Side-chain swaps in a nanobody against a bacterial DUF2249 domain-containing protein

The site on this bacterial DUF2249 domain-containing protein posed a problem of mixed chemistry. Its helices and adjoining loop set aliphatic and aromatic side chains among charged and polar ones, so a binder had to cover nonpolar surface without leaving polar groups buried and unpaired.

Target sequence: MSDTEQVLDVRNEPPFRRHELIFRTYQALQPGEGFLLVNDHDPKPLYYQFSAEHAGEFTWDYVETGPDVWRVRIGRTAP

Starting nanobody sequence: QVQLQESGGGLVQAGGSLRLSCAASGHTSYILEIGWFRQAPGKEREFVGAIYWYVDDTSYADSVKDRFTISRDNAKNTVYLEMNNLKPEDTAVYYCAASSNIGDGGPDSSKYDYWGQGTQVTVSS

Predicted complex (target, then binder):
Amino acid sequence: MSDTEQVLDVRNEPPFRRHELIFRTYQALQPGEGFLLVNDHDPKPLYYQFSAEHAGEFTWDYVETGPDVWRVRIGRTAP
Amino acid sequence: QVQLQESGGGLVQAGGSLRLSCAASGHTSYILEIGWFRQAPGKEREFVGAIYWYVDDTSYADSVKDRFTISRDNAKNTVYLEMNNLKPEDTAVYYCAASSNIGDGGPDSSKYDYWGQGTQVTVSS
């Protein structure tokens, strides 16, 4: 059991790289693991992709909802 | 890389209708939003409307609201712009654009990574 959650802060990344970094991080998760995404905008479009492609396999919990900082806990469901 | 191809432009009389298509190919799994933009001669490119790739949620410029409708066909990786009650002021080259940006693109053309070559729409009286 780990008390340290991976934080992925993409605010300093160019917008075109953010998608790849997030999906790479998600694909490396074991069941029950997650990470905290930090972005400068609501990642709502990304939520829609997760819902279409990974229904029932992911979790998505807003921790902070802007306006300047958006924090979303993204995880892989436990078995 | 994503490739976009617009089609369906042409000449139409005022009050008429046209439907434009934007067919996407390549790495379409990274498309999050499709925007439609237009550019009339001598003017800056202007936002028309946008739709999310994965859900039917749309937004429109005020100048086209209630006349234009954006829809998508997920089986064909294609987005449509249905234009009704066309006016001479709608004459422009119309572009579709795709965003892989995880935040909303909407009217901000700088958020769109991939652009089609455009299709001409000409509305005559």

Every structure and outcome below reflects a computational model's view of the interface, and none was measured in a laboratory. Residues are numbered sequentially along each chain, not by an antibody scheme. Swaps always refer to the binder, and each design was made from and compared with the parent sequence, meaning the best design up to that point.

In the starting model, the binder met the target through Ser29, Tyr30 and Leu32 of CDR1, Tyr52, Tyr54 and Val55 of CDR2, and Ile102 of CDR3.

(1) Ile102→Lys replaced a CDR3 side chain that lay against target His19, Ile22, Asn39 and Leu46. With this swap, the complex was predicted to form less readily, and the parent sequence was kept. No reliable pose emerged. A charged amine was probably a poor match for a partly aliphatic patch.

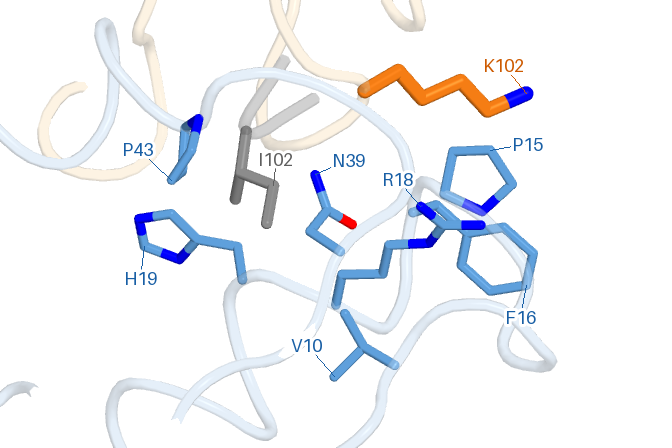
Ile102→Lys, laid onto the parent sequence's pose, with the old side chain in gray, the new one in orange, and target residues including Arg18, His19 and Asn39 in blue. The close-ups each come from a single predicted structure, whose polar contacts are dashed; only those that persist from model to model count as bonds in the text.

(2) Leu32→Phe changed a CDR1 residue in contact with target His19, Pro45 and Gln49. The modelled complex was likely looser than with the parent sequence, and the swap was dropped. The binder could not be placed with confidence, but a rigid ring may have been too bulky for this space.

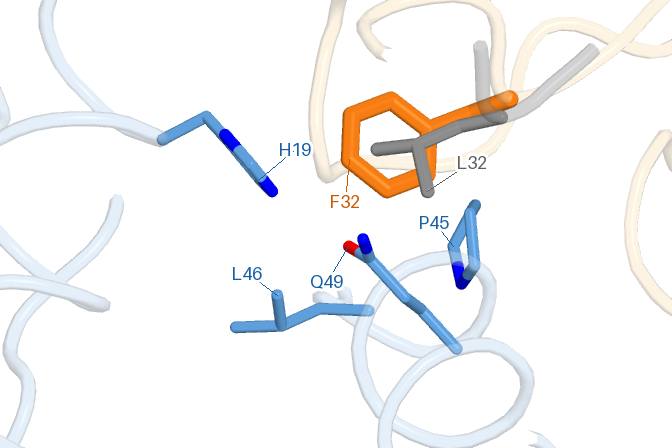
Leu32→Phe beside target His19, Pro45, Leu46 and Gln49.

(3) This design combined Ser29→Val, Tyr54→Leu and Asp104→Tyr. The Ser29 backbone had hydrogen-bonded to target Gln49, while Tyr54 had rested on target Tyr48, Gln49, Ala52 and Glu53. In CDR3, Asp104 had grazed target Asp42, Lys44 and Pro45. The combination was predicted to be strongly affinity-lowering and was discarded. It gave no dependable pose, and this design alone could not assign the loss to any one swap.

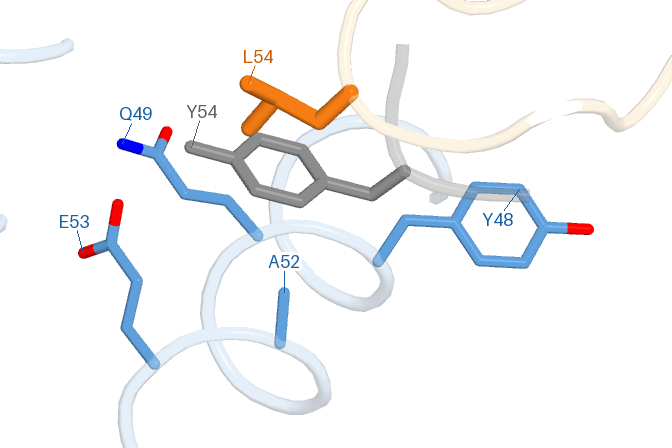
Tyr54→Leu with target Tyr48, Gln49, Ala52 and Glu53.

(4) Gly105→Pro altered a CDR3 residue with no persistent target contact. Carrying it, the nanobody was predicted to bind about as well as the parent sequence, which stayed in place. Proline likewise made no lasting contact, although binder Tyr52 lost its hydrogen bond and packing with target Lys44. In this background, the loop apparently tolerated a more restricted backbone.

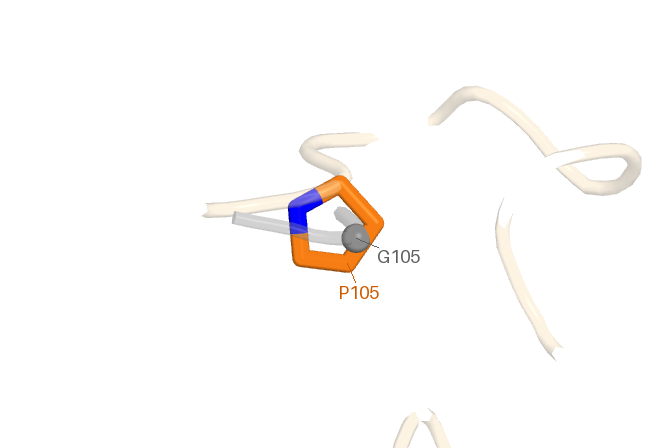
Gly105→Pro, with no target residue close enough to be drawn.

(5) Leu32→Ile put an isomer in place of the leucine touching target His19, Pro45 and Gln49. The complex was expected to form less readily, so leucine stayed. The model settled on no clear pose. Because size and hydrophobicity hardly changed, branching next to the backbone was the likely difficulty.

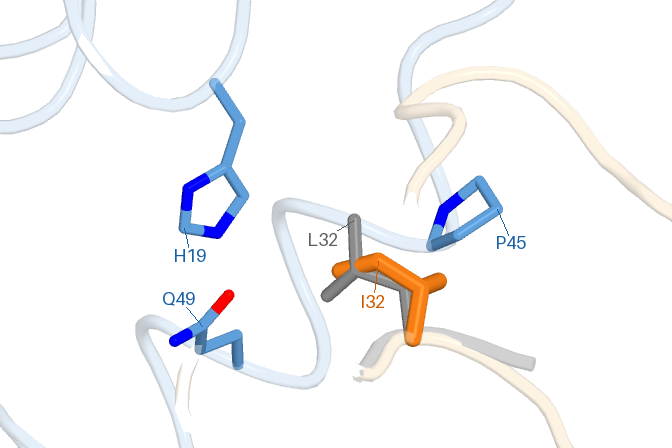
Leu32→Ile near target His19, Pro45 and Gln49.

(6) Tyr54→Leu was made alone, removing a ring that covered target Tyr48, Gln49, Ala52 and Glu53 and a residue that hydrogen-bonded to that glutamine and glutamate. The computed complex was likely looser than with the parent sequence, and the swap was set aside. Its geometry was uncertain, so the cost could have come from losing either the aromatic surface or the hydrogen bonds. The larger drop in design 3 suggested that its other swaps had added a penalty.

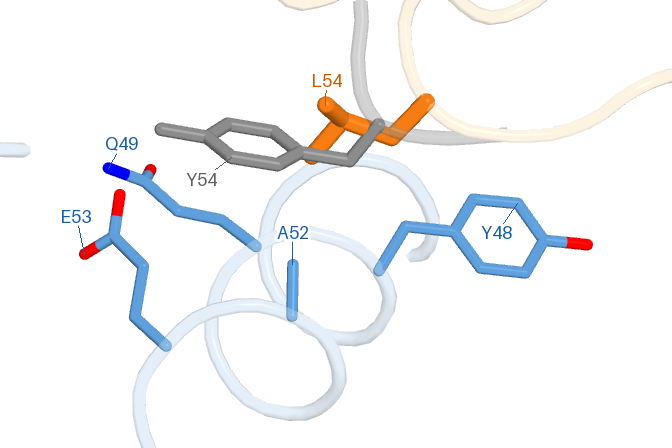
Tyr54→Leu alongside target Tyr48, Gln49, Ala52 and Glu53.

(7) Lys111→Phe changed a CDR3 residue that only brushed target His41. The variant was predicted to be affinity-enhancing and became the parent sequence. Phe111 lay against that histidine, and binder Asp104 gained a backbone-to-backbone hydrogen bond with target Asp42. A flat ring probably suited the imidazole better than a mobile lysine had, and may have steadied CDR3 along the target loop.

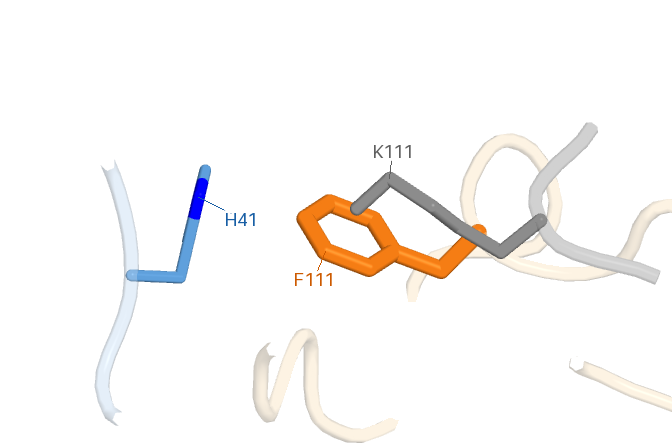
Lys111→Phe next to target His41.

(8) Tyr52→Trp enlarged a CDR2 ring that rested against target Lys44, Pro45 and Tyr48. By the prediction, this nanobody was probably a weaker binder than the parent sequence, and tyrosine was retained. Tryptophan still met target Pro45 and Tyr48 but no longer Lys44, suggesting that the larger ring fitted this stretch of helix less well.

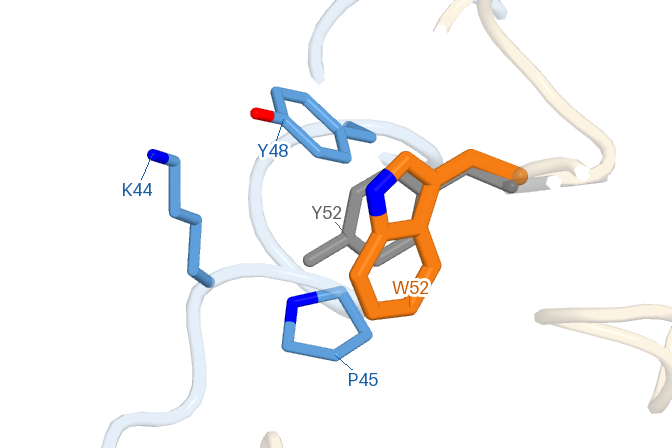
Tyr52→Trp with target Lys44, Pro45 and Tyr48.

(9) Leu32→Met replaced the CDR1 leucine adjoining target His19, Pro45 and Gln49. The complex was predicted to form more readily, and Met32 joined Phe111 in the parent sequence. Methionine contacted target Pro45 and Leu46, while binder Tyr54 lost its packing with target Glu53, as did binder Ile102 with target Arg18. A flexible, unbranched chain plausibly reached the target leucine more easily than leucine, isoleucine or phenylalanine could.

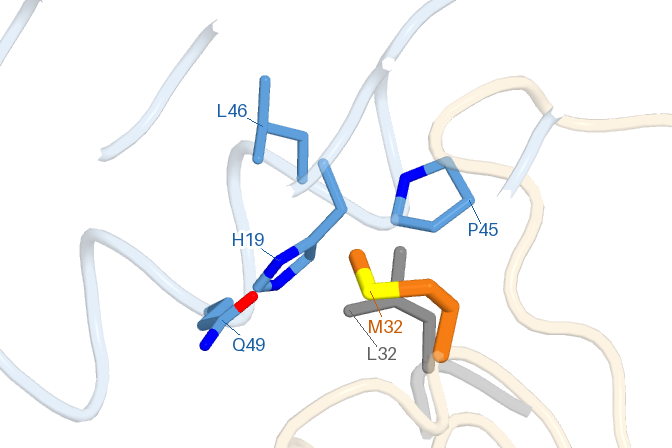
Leu32→Met among target His19, Pro45, Leu46 and Gln49.

(10) Met32→Leu, Ser100→Thr and Gly105→Pro came together. Met32 had touched target Pro45 and Leu46, Ser100 in CDR3 had skimmed target Pro15 and Phe16, and Gly105 had no stable partner. The modelled complex was likely looser than with the parent sequence, and none of the swaps was kept. Leu32 met target Pro45 and Gln49, Thr100 and Pro105 held no consistent contact, and Ile102 regained target Arg18. Losing target Leu46 fitted the reading of design 9, but the effects were not separated.

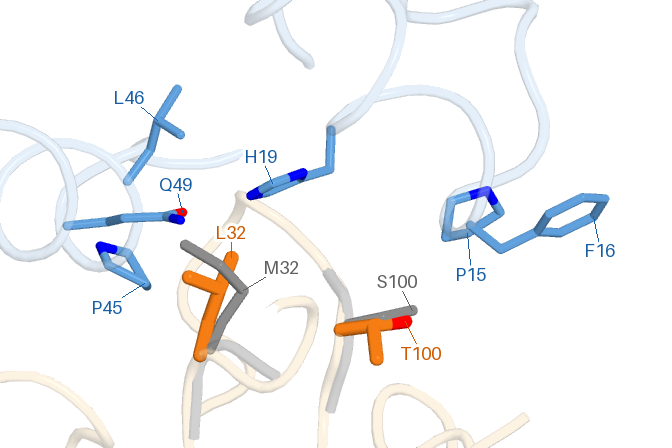
Met32→Leu and Ser100→Thr with target Pro15, Phe16, His19, Pro45, Leu46 and Gln49.

(11) Ile102→Val shortened the side chain seated against target His19, Ile22, Asn39 and Leu46. The variant was computed to be affinity-lowering and was not adopted. Valine lost target Asn39 while keeping the other neighbours, which suggested that this position needed isoleucine's reach as well as its nonpolar character.

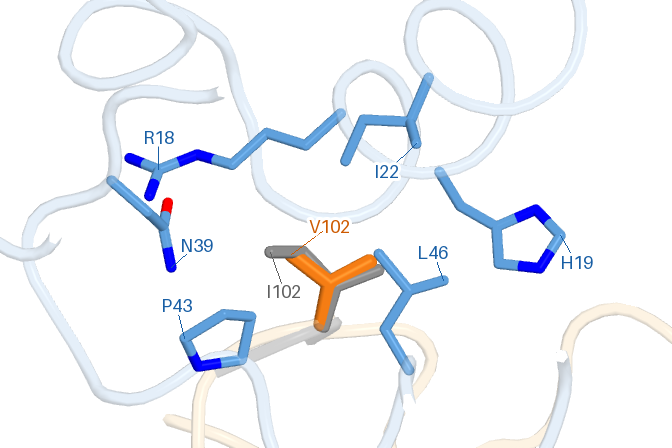
Ile102→Val with target residues including His19, Ile22, Asn39 and Leu46.

(12) Gly105→Pro was made alone in the parent sequence bearing Met32 and Phe111, where the glycine still had no regular target contact. The nanobody was predicted to be a far weaker binder, and glycine stayed. Proline formed no lasting contact either, so the contacts did not explain the contrast with design 4. Possibly the loop now depended on a backbone shape that proline could not adopt.

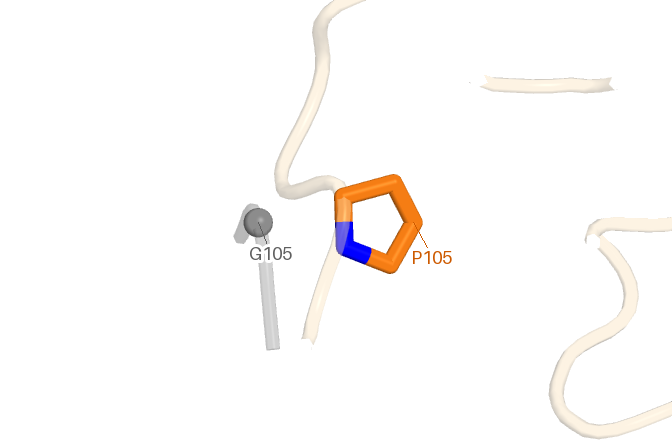
Gly105→Pro in CDR3, with no target residue near enough to appear.

(13) This design carried Ser29→Ala, Asp57→Asn and Ile102→Val. Ser29 had lightly touched target His19 and Gln49, Asp57 in CDR2 had grazed target Tyr48, and Ile102 had sat against target His19, Ile22, Asn39 and Leu46. The complex was expected to form less readily, leaving the parent sequence unchanged. The Ala29 backbone hydrogen-bonded to target Gln49, Asn57 brushed target Lys44, and Val102 traded target Asn39 for Arg18. Given design 11, valine could have accounted for the loss, and the other swaps remained unresolved.

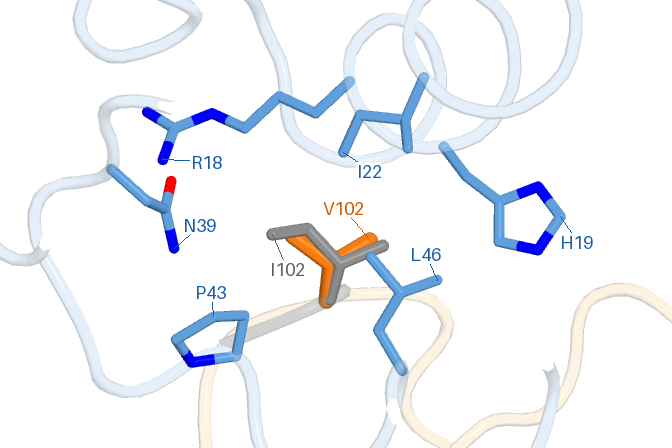
Ile102→Val near target Arg18, His19, Ile22, Asn39, Pro43 and Leu46.

(14) Asp57→Trp placed a large aromatic residue where aspartate had made glancing contact with target Tyr48. The predicted complex was likely looser than with the parent sequence, so aspartate remained. Tryptophan leaned on target Lys44, but this packing perhaps failed to compensate for removing a negative charge near the lysine.

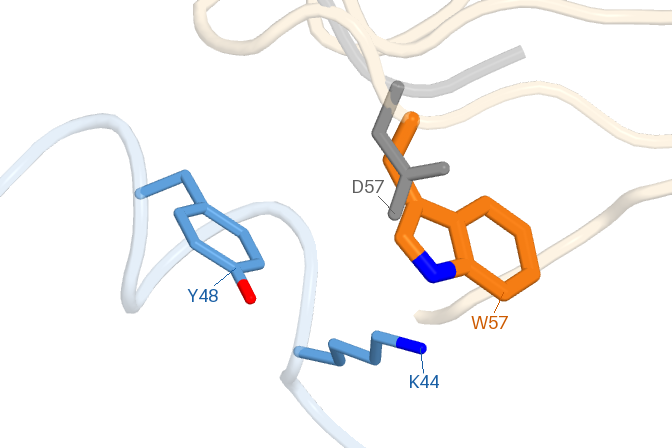
Asp57→Trp beside target Lys44 and Tyr48.

(15) Ser29→Lys, Tyr52→Leu and Phe111→Tyr were combined. Ser29 had skimmed target His19 and Gln49, Tyr52 had covered target Lys44, Pro45 and Tyr48, and Phe111 had rested on target His41. The set was predicted to be strongly affinity-lowering and was dropped. Lys29 grazed target Gln49, Leu52 and Tyr111 kept their predecessors' partners, and binder Asp57 gained a salt bridge with target Lys44. These contacts did not account for so large a loss, and no swap was isolated.

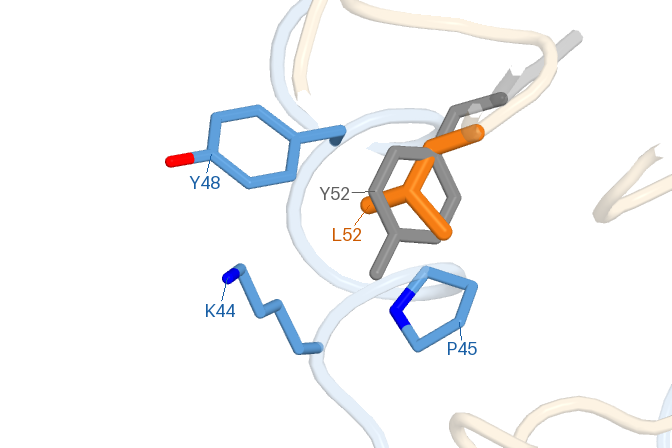
Tyr52→Leu with target Lys44, Pro45 and Tyr48.

(16) Ser100→Asp, Asp104→Arg and Phe111→Asp redistributed charge across CDR3. Ser100 had brushed target Pro15 and Phe16, and Phe111 had lain against target His41. Asp104 had made a backbone hydrogen bond with target Asp42, a salt bridge with target Lys44 and contact with target Pro45. The nanobody was predicted to be a far weaker binder than the parent sequence, which was retained. No trustworthy pose resulted. Repulsion between Arg104 and target Lys44, or loss of the Phe111 ring, might have contributed.

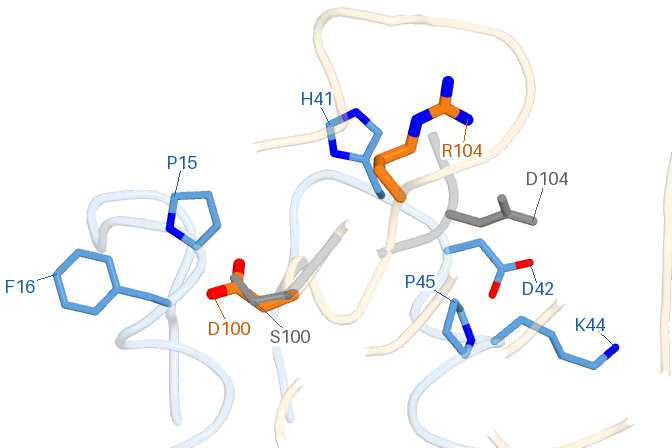
Asp104→Arg and Ser100→Asp with target Pro15, Phe16, His41, Asp42, Lys44 and Pro45.

(17) Ile102→Glu introduced an acid where isoleucine had met target His19, Ile22, Asn39 and Leu46. The complex was predicted to form far less readily, and the swap was discarded. The binder's placement was unresolved. Together with design 1, this suggested that shielding a charge of either sign from water was costly here.

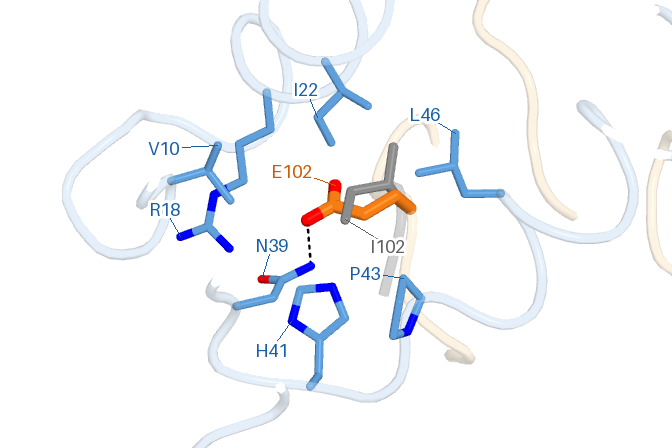
Ile102→Glu with target residues including Arg18, Ile22, Asn39 and Leu46.

(18) Glu33→Leu, Tyr54→Phe and Val55→Ala were made together. Glu33 in CDR1 had no sustained target contact. Tyr54 had covered target Tyr48, Gln49 and Ala52 and hydrogen-bonded to that glutamine, while Val55 had touched target Tyr48. The modelled complex was likely tighter than with the parent sequence, and all three swaps were kept. Leu33 remained without a stable target partner, Phe54 kept the packing without the hydrogen bond, and Ala55 still met target Tyr48. Binder Asp57 gained a salt bridge with target Lys44, plus a hydrogen bond and packing with target Tyr48, whereas binder Asn101 lost target Pro15. CDR2 may have settled into a better fit, although no single swap could be credited.

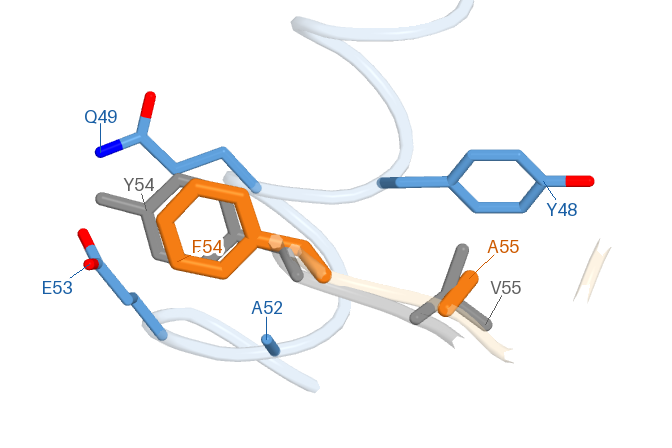
Tyr54→Phe and Val55→Ala with target Tyr48, Gln49, Ala52 and Glu53.

Design 18 was the best overall. It carried Leu32→Met, Glu33→Leu, Tyr54→Phe, Val55→Ala and Lys111→Phe, had a confidently modelled interface, and was predicted to bind far better than the starting nanobody.

Final sequence: QVQLQESGGGLVQAGGSLRLSCAASGHTSYIMLIGWFRQAPGKEREFVGAIYWFADDTSYADSVKDRFTISRDNAKNTVYLEMNNLKPEDTAVYYCAASSNIGDGGPDSSFYDYWGQGTQVTVSS

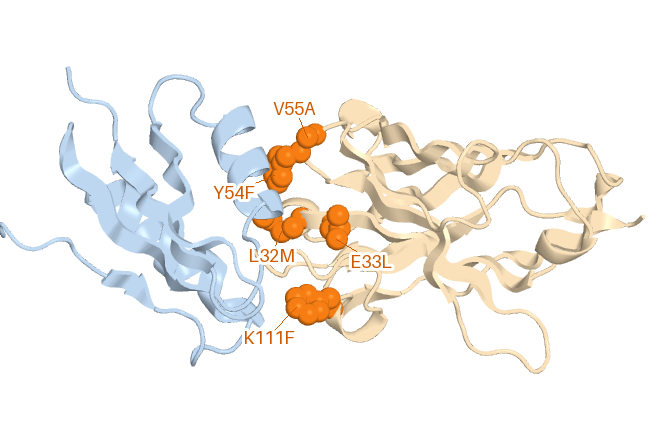
The whole final complex, with the target in pale blue, the binder in pale orange and the side chains that differ from the start as orange spheres.

The predictions favored closely fitted nonpolar side chains around target His19, Ile22, Pro45 and Leu46. At binder position 102, isoleucine outperformed the shorter valine and both charged residues. At position 32, flexible methionine outperformed leucine, which in turn did better than isoleucine or phenylalanine.

They also favored aromatic rings on the binder: Tyr52 across target Lys44, Pro45 and Tyr48, Phe54 along target Tyr48, Gln49 and Ala52, and Phe111 against target His41. The hydroxyl at position 54 appeared dispensable, at least alongside Leu33 and a small Ala55. Polar contacts came from binder Asp57, paired with target Lys44 and Tyr48, and from the backbone of binder Asp104, paired with that of target Asp42.

The single swaps that the predictions argued against were a charge or a shorter chain at binder position 102, a ring or β-branch at 32, tryptophan at 52 or 57, and leucine at 54. Recharging CDR3 at positions 100, 104 and 111 together was strongly disfavored. Glycine was the safer choice at 105, where proline was neutral in one background and very costly in another despite having no lasting contact with the target.